# Reading an acidic strand: substitutions in an antibody Fv

How does a binder hold on to an exposed strand edge that alternates between acidic and greasy side chains? The negative charges call for positive or polar partners, the hydrophobic ones want dry, well-fitted contact, and neighbouring binder residues must satisfy both at once. That is the problem posed here by the target, a Schlafen AlbA-2 domain-containing protein from the Bacteroidota/Chlorobiota group. The binder is an antibody Fv. Every structure here is a computer prediction, and every effect reported rests on a computed judgement of the modelled interface, not on a measurement.

Target sequence: MPFSFDLNSQGYLKKRESFDLEYKQNFQLGDNLLKYIKTMVGMANNRGGEIVFGIKDSLHIPLGMTNNKFISTDPKTIDAKIREYFEPSLKWEAKEIEFEGKTFGLISVREAQEKPVL

Starting binder, heavy then light chain: VH: QVQLVQSGAEVKKPGSSVKVSCKASGGSISNFGISWVRQAPGQGLEWMGGIHLSKDTLNYAQKFQGRVTITADESTSTAYMELSSLRSEDTAVYYCAREDKIAKSIFFGVWGQGTTVTVSS VL: QSVLTQPPSVSEAPRQRVTISCSGSSSNIGSNGANWYQQLPGKAPKLLIYYNNFRASGVSDRFSGSKSGTSASLAISGLQSEDEADYYCAATDSSLNAIVFGGGTQLTVL

In silico complex, binder last:
């Protein structure tokens, strides 16, 4: 089930994090990028999944991202980093979301056709 | 929660102009785009144009280019749509809507209640 | 003359499933996906589905959307009398630099 903005009466996301859905407040490079890539590989080796940037992790509040690193990072840079460490390469997309005047990042990962991705 | 409240119904003569307002509450109008969509009696939905203040974007549907003016006032959190040189076929309900977006795809997450404009002589 | 093509009407019995089609082109549904709106009589439109298959907040899981090539489909299962409404598909069209709508589909639950 793809991610959606389904909020309770307090404005918090109803859908909790799971094996196929992770929330982060901001996109970061460096060691954090490697952590995201490992999560993406785990999702690909299962049924796929999504990482959503702009969600306050502890309360699942859709605050939006507070920096522009997701938007300013070319997806090809991320793809090159994935290919540096893993084969076969992943089928994934990065999308910008604007919702209620706030900006979110969405990484979607498809289930791998050839498993495991190592 | 963003809500959009529009100005009241208007009766206009052919050749005149109408200006419909759309006030946003629960968020600043500078933070999201506002589109205008109309619906003639018994007809479908028709996009007229949209404005996004913080992105400095303003787009009009080709059909309305030259007759429609869309503006917004950040200090009052209000968007406006003005349609000039009115004709009887401009009789419609006019909606404003909050633009949400995923990738390049714009969708309307919140709608105003609609403003009926009747053009008759 | 709608850019997106929908059947003018569909009907189906209560508790059954109905689909509403929406035909577009590579410049709209093909590139940018489809959105779906419900309009109850006398009311403003309401978002049901965005970007092909994302369900809007508070929308029943009886509603689902899909895309195939340049066409989209809205499916409604477990039909109820309150589902009687007009349904519009919509898309961003990159060649027109505009939002385009289908002509609407009137759903009757018999």
């Amino acid at each position: 089930m793809p991610f959606s903005f389904d909020l309770n009466s307090q404005g918090y996301l109803k859908k909790r994090e799971s094996f196929d859905l992770e929330y982060k407040q901001n996109f970061q490079l460096g060691d954090n990028l490697l952590k995201y890539i490992k999560t993406m590989v785990g999702m690909a080796n299962n049924r796929g999944g999504e990482i959503v940037f702009g969600i306050k992790d502890s309360l699942h509040i859709p605050l939006g991202m507070t920096n522009n690193k997701f938007i300013s990072t070319d997806p090809k840079t991320i793809d090159a980093k994935i290919r540096e460490y893993f084969e076969p390469s992943l089928k994934w997309e990065a999308k910008e979301i604007e919702f209620e005047g706030k900006t979110f990042g969405l990484i979607s990962v498809r289930e791998a056709q050839e498993k495991p991705v190592l | 929660q963003v809500q959009l409240v529009q100005s009241g119904a208007e009766v206009k003569k052919p050749g005149s102009s109408v200006k419909v307002s759309c006030k946003a509450s629960g968020g600043s109008i500078s933070n999201f785009g506002i589109s205008w969509v109309r619906q003639a009696p018994g007809q479908g939905l028709e996009w007229m144009g949209g404005i996004h203040l913080s992105k400095d974007t303003l787009n009009y549907a080709q059909k309305f280019q030259g007759r429609v003016t869309i503006t917004a006032d950040e200090s009052t959190s209000t968007a406006y749509m003005e349609l000039s040189s009115l004709r009887s076929e401009d009789t419609a309900v006019y909606y404003c809507a909050r633009e949400d977006k995923i990738a390049k795809s714009i969708f309307f997450g919140v709608w105003g209640q609609g403003t009926t404009v009747t053009v008759s002589s | 003359q709608s850019v997106l093509t929908q059947p003018p009407s569909v009907s189906e019995a209560p508790r059954q499933r109905v689909t509403i089609s929406c035909s577009g082109s590579s410049s709209n549904i093909g590139s940018n996906g489809a959105n779906w709106y419900q309009q109850l009589p006398g009311k403003a439109p309401k978002l049901l589905i965005y970007y092909n298959n994302f369900r809007a907040s508070g929308v029943s899981d009886r509603f689902s959307g899909s895309k195939s090539g340049t066409s989209a489909s809205l499916a409604i299962s477990g039909l109820q009398s309150e589902d009687e409404a007009d349904y519009y598909c919509a898309a961003t069209d990159s060649s027109l630099n505009a939002i385009v709508f289908g002509g609407g589909t009137q759903l009757t639950v018999l």

Numbering runs sequentially along each chain. H: and L: mark the binder's heavy and light chains; residues without a prefix belong to the target. The site centres on the strand A94 to F99, continues into the loop at E100 and G101, and includes L106 and a second loop, S4 to D6. The reference is the best design so far, beginning with the starting binder.

## 1. H:F32->L, H:R98->Y, H:I102->F

Q: In the reference, H:F32 (CDR-H1) packs against G101. In CDR-H3, H:R98 packs on E100 and forms a salt bridge with it, while H:I102 rests on K95 and I97. Does making all three substitutions reduce the binder's affinity for the target?

A: Yes, predicted affinity drops by a large margin, and the reference stands. The model no longer places the binder confidently at the site, so there are no new contacts to read. One likely factor is charge: tyrosine cannot replace arginine's salt bridge to E100. The three effects cannot be separated.

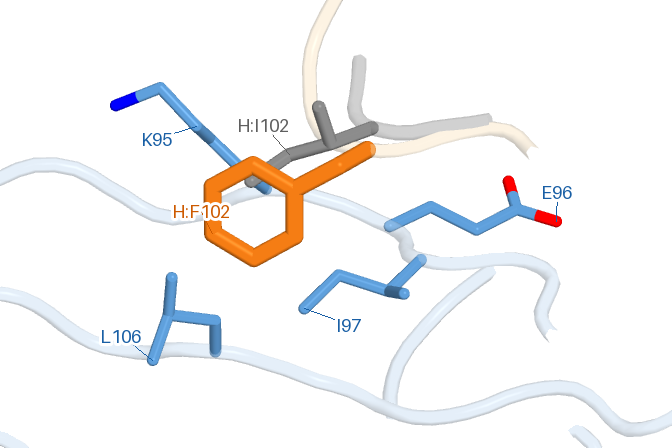
Close-up of H:I102->F laid onto the earlier design's pose, near K95, E96, I97 and L106; the old side chain is gray, the new one orange and the target blue. In every panel, a dashed line is a polar contact in that particular model; some don't hold up in repeat predictions, and the text doesn't count them.

## 2. H:T57->I, H:A103->D

Q: H:T57 (CDR-H2) has no steady contact with the target. H:A103 (CDR-H3) packs on K95 and pairs backbone to backbone with E96. Explain what this double substitution does to the binding of the binder.

A: It leaves predicted binding about unchanged, so the reference is kept. H:D103 retains both contacts and adds a side-chain H-bond to the backbone of E96. H:K101 gains a salt bridge with E98, H:N31 loses its packing on G101, and H:I57 still touches nothing steadily. Perhaps the added H-bond is offset by placing a negative charge beside an acidic strand.

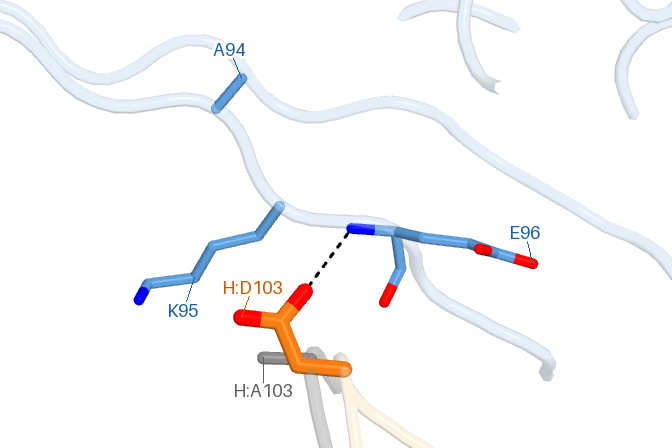
Close-up of H:A103->D with A94, K95 and E96.

## 3. H:K55->R, L:S57->T

Q: H:K55 (CDR-H2) forms a salt bridge with E98. The side chain of L:S57 (CDR-L2) H-bonds to D6 and to the backbone of L7. Does the binder bind the target better with these two substitutions?

A: No, it is predicted to bind worse, and the reference remains. Yet H:R55 reaches both E96 and E98, H:H52 H-bonds to E98, H:K101 forms a salt bridge with E96, and H:F107 packs on F99. Against that, L:T57 has no steady contact and H:R98 loses its salt bridge with E100. That lost charge pairing may contribute, but the contacts do not settle the matter.

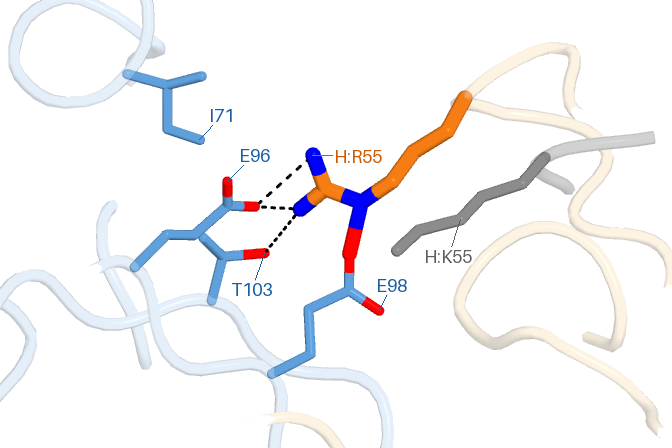
Close-up of H:K55->R with I71, E96, E98 and T103.

## 4. H:N31->Y, H:A103->N, L:F54->M

Q: H:N31 (CDR-H1) packs on G101; H:A103 packs on K95 and shares a backbone pairing with E96; L:F54 (CDR-L2) packs on P2 and F3. Does this triple substitution reduce the binder's affinity for the target?

A: No, predicted affinity increases, and this variant becomes the reference. H:Y31 still packs on G101. H:N103 keeps its earlier contacts and adds a side-chain H-bond to the backbone of E96. L:M54 now packs on F3 and S4. Asparagine is polar without being charged, which plausibly suits a position next to E96, though the credit is shared among three changes.

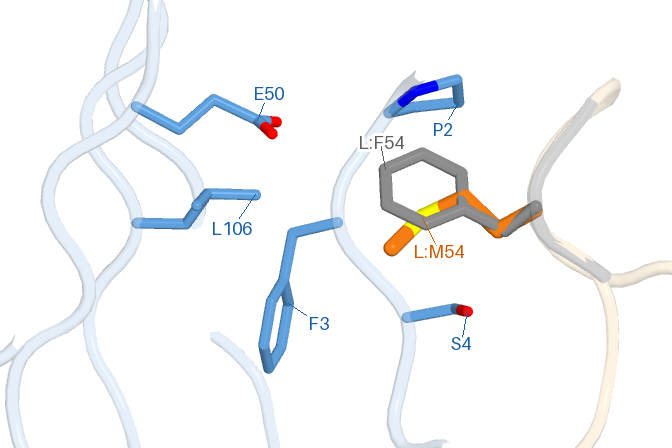
Close-up of L:F54->M with P2, F3, S4, E50 and L106.

## 5. H:D100->I, H:I102->E

Q: H:D100 (CDR-H3) packs on F99, and its side chain H-bonds to the backbone of E100. H:I102 packs on K95 and I97. Explain what swapping their chemistry, acid for greasy and greasy for acid, does to the binding of the binder.

A: It impairs predicted binding severely, so the reference holds. No confident placement survives at the site. A charged glutamate is probably a poor partner for I97, and isoleucine has no polar side chain with which to H-bond to E100. Which change does more harm is unknown.

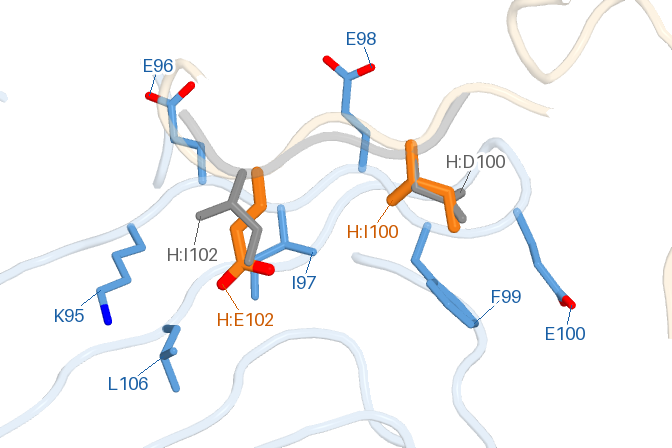
Close-up of H:D100->I and H:I102->E laid onto the earlier design's pose, with K95, E96, I97, E98, F99, E100 and L106.

## 6. H:Y31->P, H:I102->V

Q: H:Y31 packs on G101, and H:I102 on K95 and I97. Does the binder bind the target better with both substitutions?

A: Yes, better by prediction, and this variant becomes the reference. H:P31 and H:V102 keep the contacts of the residues they replace. The backbone of H:V2 gains an H-bond to E100, while L:M54 gives up its packing on S4. Valine is smaller than isoleucine but still hydrophobic, which may be why the contact with I97 persists.

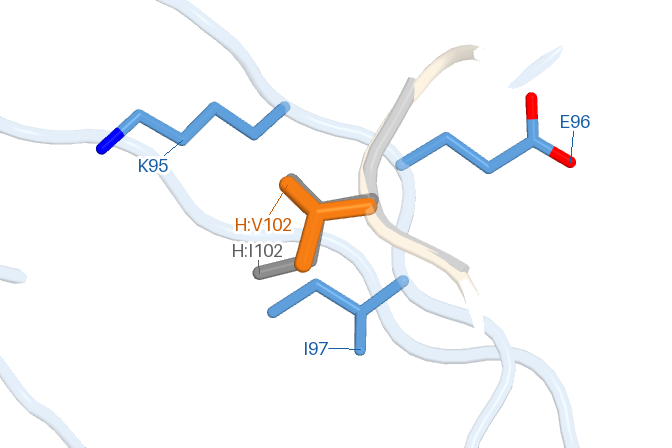
Close-up of H:I102->V with K95, E96 and I97.

## 7. H:F32->L, H:D100->P, L:Y50->L

Q: In the new reference, H:F32 packs on E100. H:D100 packs on F99 and H-bonds through its side chain to the backbone of E100. L:Y50, a framework residue, only grazes S4 and F5. Does this triple substitution reduce the binder's affinity for the target?

A: Yes, predicted affinity falls sharply, and the reference is unchanged. The binder again lacks a confident position on the target. Proline's side chain cannot form the H-bond that aspartate makes, a likely part of the loss, although leucine also removes an aromatic ring at two positions.

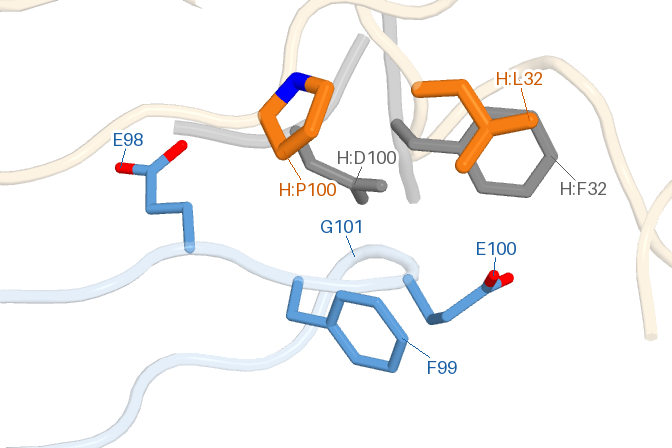
Close-up of H:D100->P and H:F32->L with E98, F99, E100 and G101.

## 8. H:K55->Y, H:V102->H, H:N103->E

Q: H:K55 forms a salt bridge with E98, H:V102 packs on K95 and I97, and H:N103 pairs with E96 through its backbone while its side chain H-bonds to the backbone of E96. Explain what replacing all three does to the binding of the binder.

A: It impairs predicted binding badly, leaving the reference in place. No dependable pose remains. Charge offers a plausible reason: the variant removes a positive side chain facing E98 and adds a negative one beside E96. The individual shares cannot be assigned.

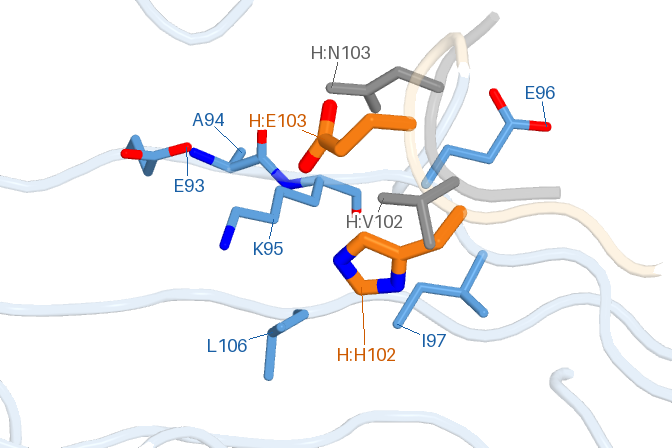
Close-up of H:V102->H and H:N103->E laid onto the earlier design's pose, with E93, A94, K95, E96, I97 and L106.

## 9. H:P31->N, H:N103->D

Q: H:P31 packs on G101. H:N103 holds E96 through the backbone pairing and its side-chain H-bond. Does the binder bind the target better with these substitutions?

A: No, the prediction is worse, and the reference stays. H:D103 keeps both H-bonds to E96 and even packs on K95, while H:N31 makes only slight contact with G101. Since the H-bonds survive, aspartate's negative charge near E96 is a possible cost, as is the weaker contact at H:31.

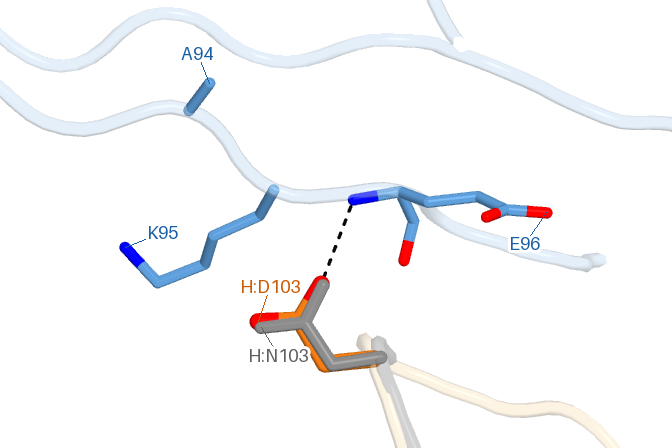
Close-up of H:N103->D with A94, K95 and E96.

## 10. H:D100->E, L:Y51->E

Q: H:D100 packs on F99 and H-bonds through its side chain to the backbone of E100. L:Y51 (CDR-L2) packs on K95. Does this pair of substitutions reduce the binder's affinity for the target?

A: Yes, predicted affinity drops by a large margin, so the reference carries on. Surprisingly, H:E100 keeps both contacts, and L:E51 still packs on K95 while adding a salt bridge to it. The only listed loss is the backbone H-bond from H:V2 to E100. These contacts do not explain so large a fall.

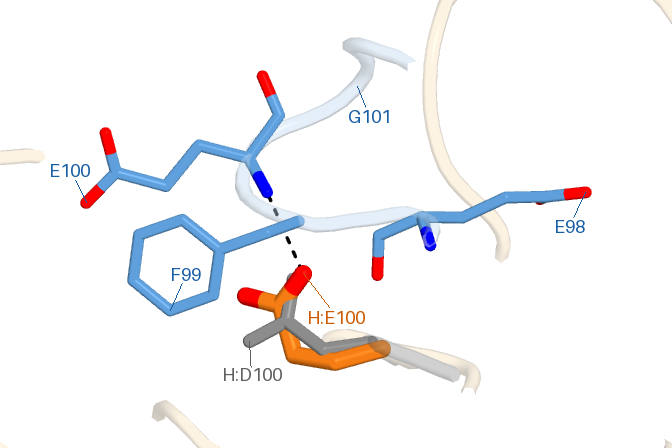
Close-up of H:D100->E with E98, F99, E100 and G101.

## 11. H:V102->T, L:Y51->T

Q: H:V102 packs on K95 and I97, and L:Y51 packs on K95. Explain what threonine at both positions does to the binding of the binder.

A: It greatly impairs predicted binding, and the reference is retained. The model finds no trustworthy placement. Threonine is close to valine in size but more polar, so it may suit I97 less well; at L:51 it also lacks tyrosine's broad aromatic ring. The variant does not separate the two.

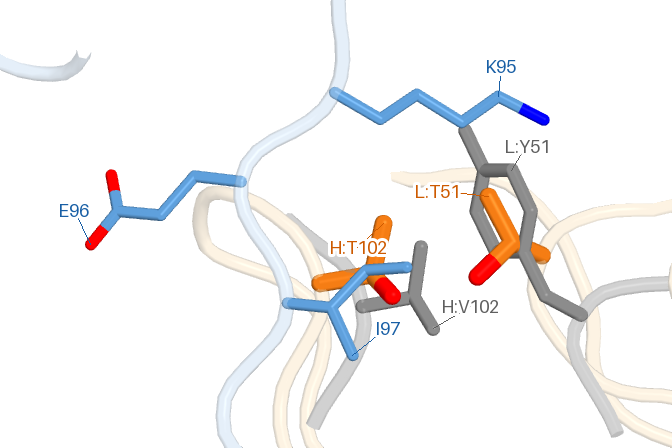
Close-up of H:V102->T and L:Y51->T with K95, E96 and I97.

## 12. H:P31->K, L:S57->G

Q: H:P31 packs on G101. L:S57 packs on D6, and its side chain H-bonds to D6 and to the backbone of L7. Does the binder bind the target better with these substitutions?

A: Yes, better by prediction, and this variant becomes the reference. The contacts alone would not suggest it: H:K31 only brushes G101, and L:G57 lies lightly against S4, F5 and D6, without the serine's H-bonds. Lysine's positive charge may suit the acidic surroundings, but that remains a guess.

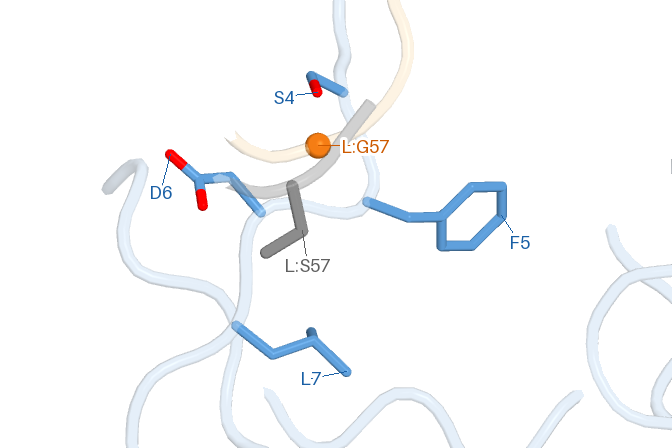
Close-up of L:S57->G with S4, F5, D6 and L7.

## 13. H:R98->H, H:N103->W

Q: H:R98 packs on E100 and forms a salt bridge with it. H:N103 holds E96 through its backbone pairing and side-chain H-bond. Does this double substitution reduce the binder's affinity for the target?

A: Yes, predicted affinity falls steeply, and the reference stands. The modelled complex loses its confident arrangement. Tryptophan is far bulkier than asparagine, and histidine is less reliably positive than arginine; either could contribute.

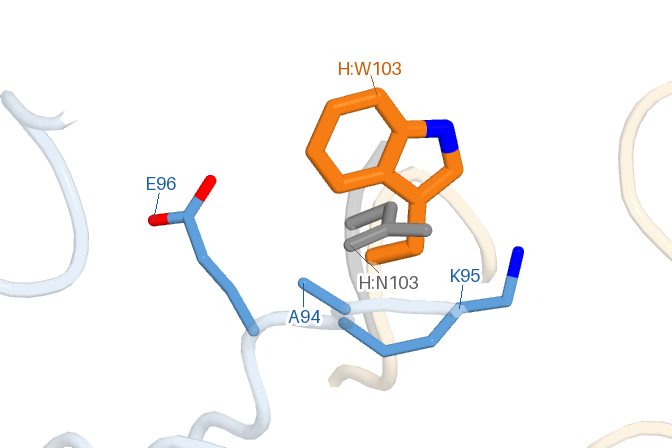
Close-up of H:N103->W with A94, K95 and E96.

## 14. H:K31->N, L:G57->Q

Q: H:K31 barely meets G101, and L:G57 makes only light contact with S4, F5 and D6. Explain what these substitutions do to the binding of the binder.

A: They impair predicted binding, so the reference is kept. L:Q57 packs on F5, D6 and L7 and H-bonds through its side chain to the backbone of L7, while H:N31 still only skims G101. Meanwhile H:V2 loses both its packing on E100 and its backbone H-bond there. Contacts gained at one edge may not repay those lost at the other, and removing lysine's charge may also matter.

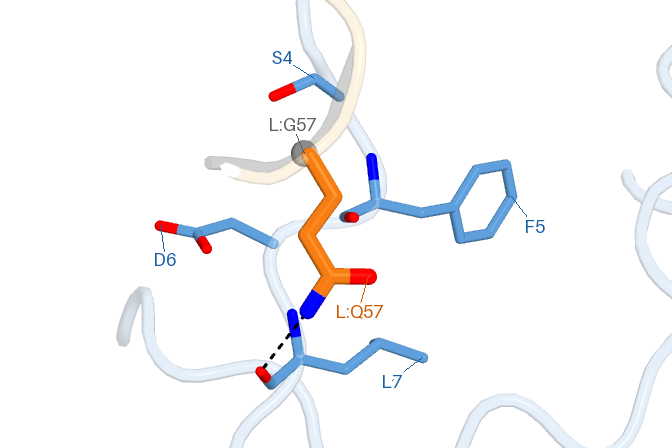
Close-up of L:G57->Q with S4, F5, D6 and L7.

## What this target wants from a binder

The best design overall is the variant from section 12, predicted to be far better than the starting binder. It differs by H:N31->K, H:I102->V, H:A103->N, L:F54->M and L:S57->G.

Final binder, heavy then light chain: VH: QVQLVQSGAEVKKPGSSVKVSCKASGGSISKFGISWVRQAPGQGLEWMGGIHLSKDTLNYAQKFQGRVTITADESTSTAYMELSSLRSEDTAVYYCAREDKVNKSIFFGVWGQGTTVTVSS VL: QSVLTQPPSVSEAPRQRVTISCSGSSSNIGSNGANWYQQLPGKAPKLLIYYNNMRAGGVSDRFSGSKSGTSASLAISGLQSEDEADYYCAATDSSLNAIVFGGGTQLTVL

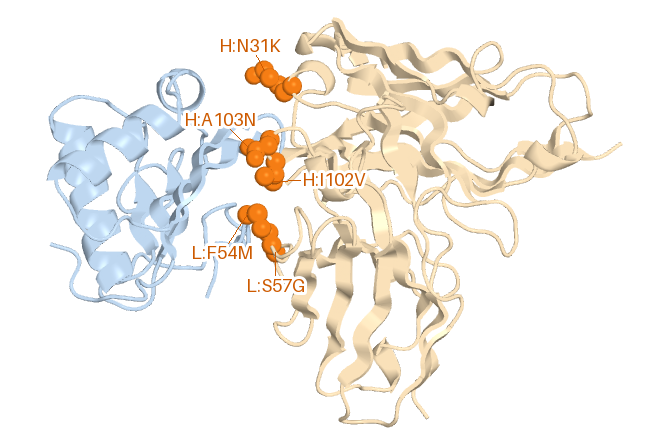
The whole final complex, with the target pale blue, the binder pale orange and the side chains that differ from the start shown as orange spheres.

The predictions favor a CDR-H3 that follows the strand closely. H:102 needs a compact hydrophobic side chain against I97: isoleucine and valine serve, while every variant with phenylalanine, glutamate, histidine or threonine there fares far worse. At H:103, asparagine looks best; aspartate forms the same H-bonds to E96 without a predicted gain, and variants with glutamate or tryptophan fail badly.

Positive charge should face the acidic residues, with H:R98 on E100 and H:K55 on E98. H:D100 is an exception, an acid worth keeping: isoleucine, proline and even glutamate all appear in much weaker variants. The aromatic residues H:F32 and L:Y51 also look worth preserving.

The edges are more tolerant. H:31 accepts several residues, with lysine in the best design, and L:57 does well as glycine even though it makes fewer contacts. Extra contacts there are no guarantee of a better prediction. Because substitutions always came in groups, these are leanings for each position, not isolated effects.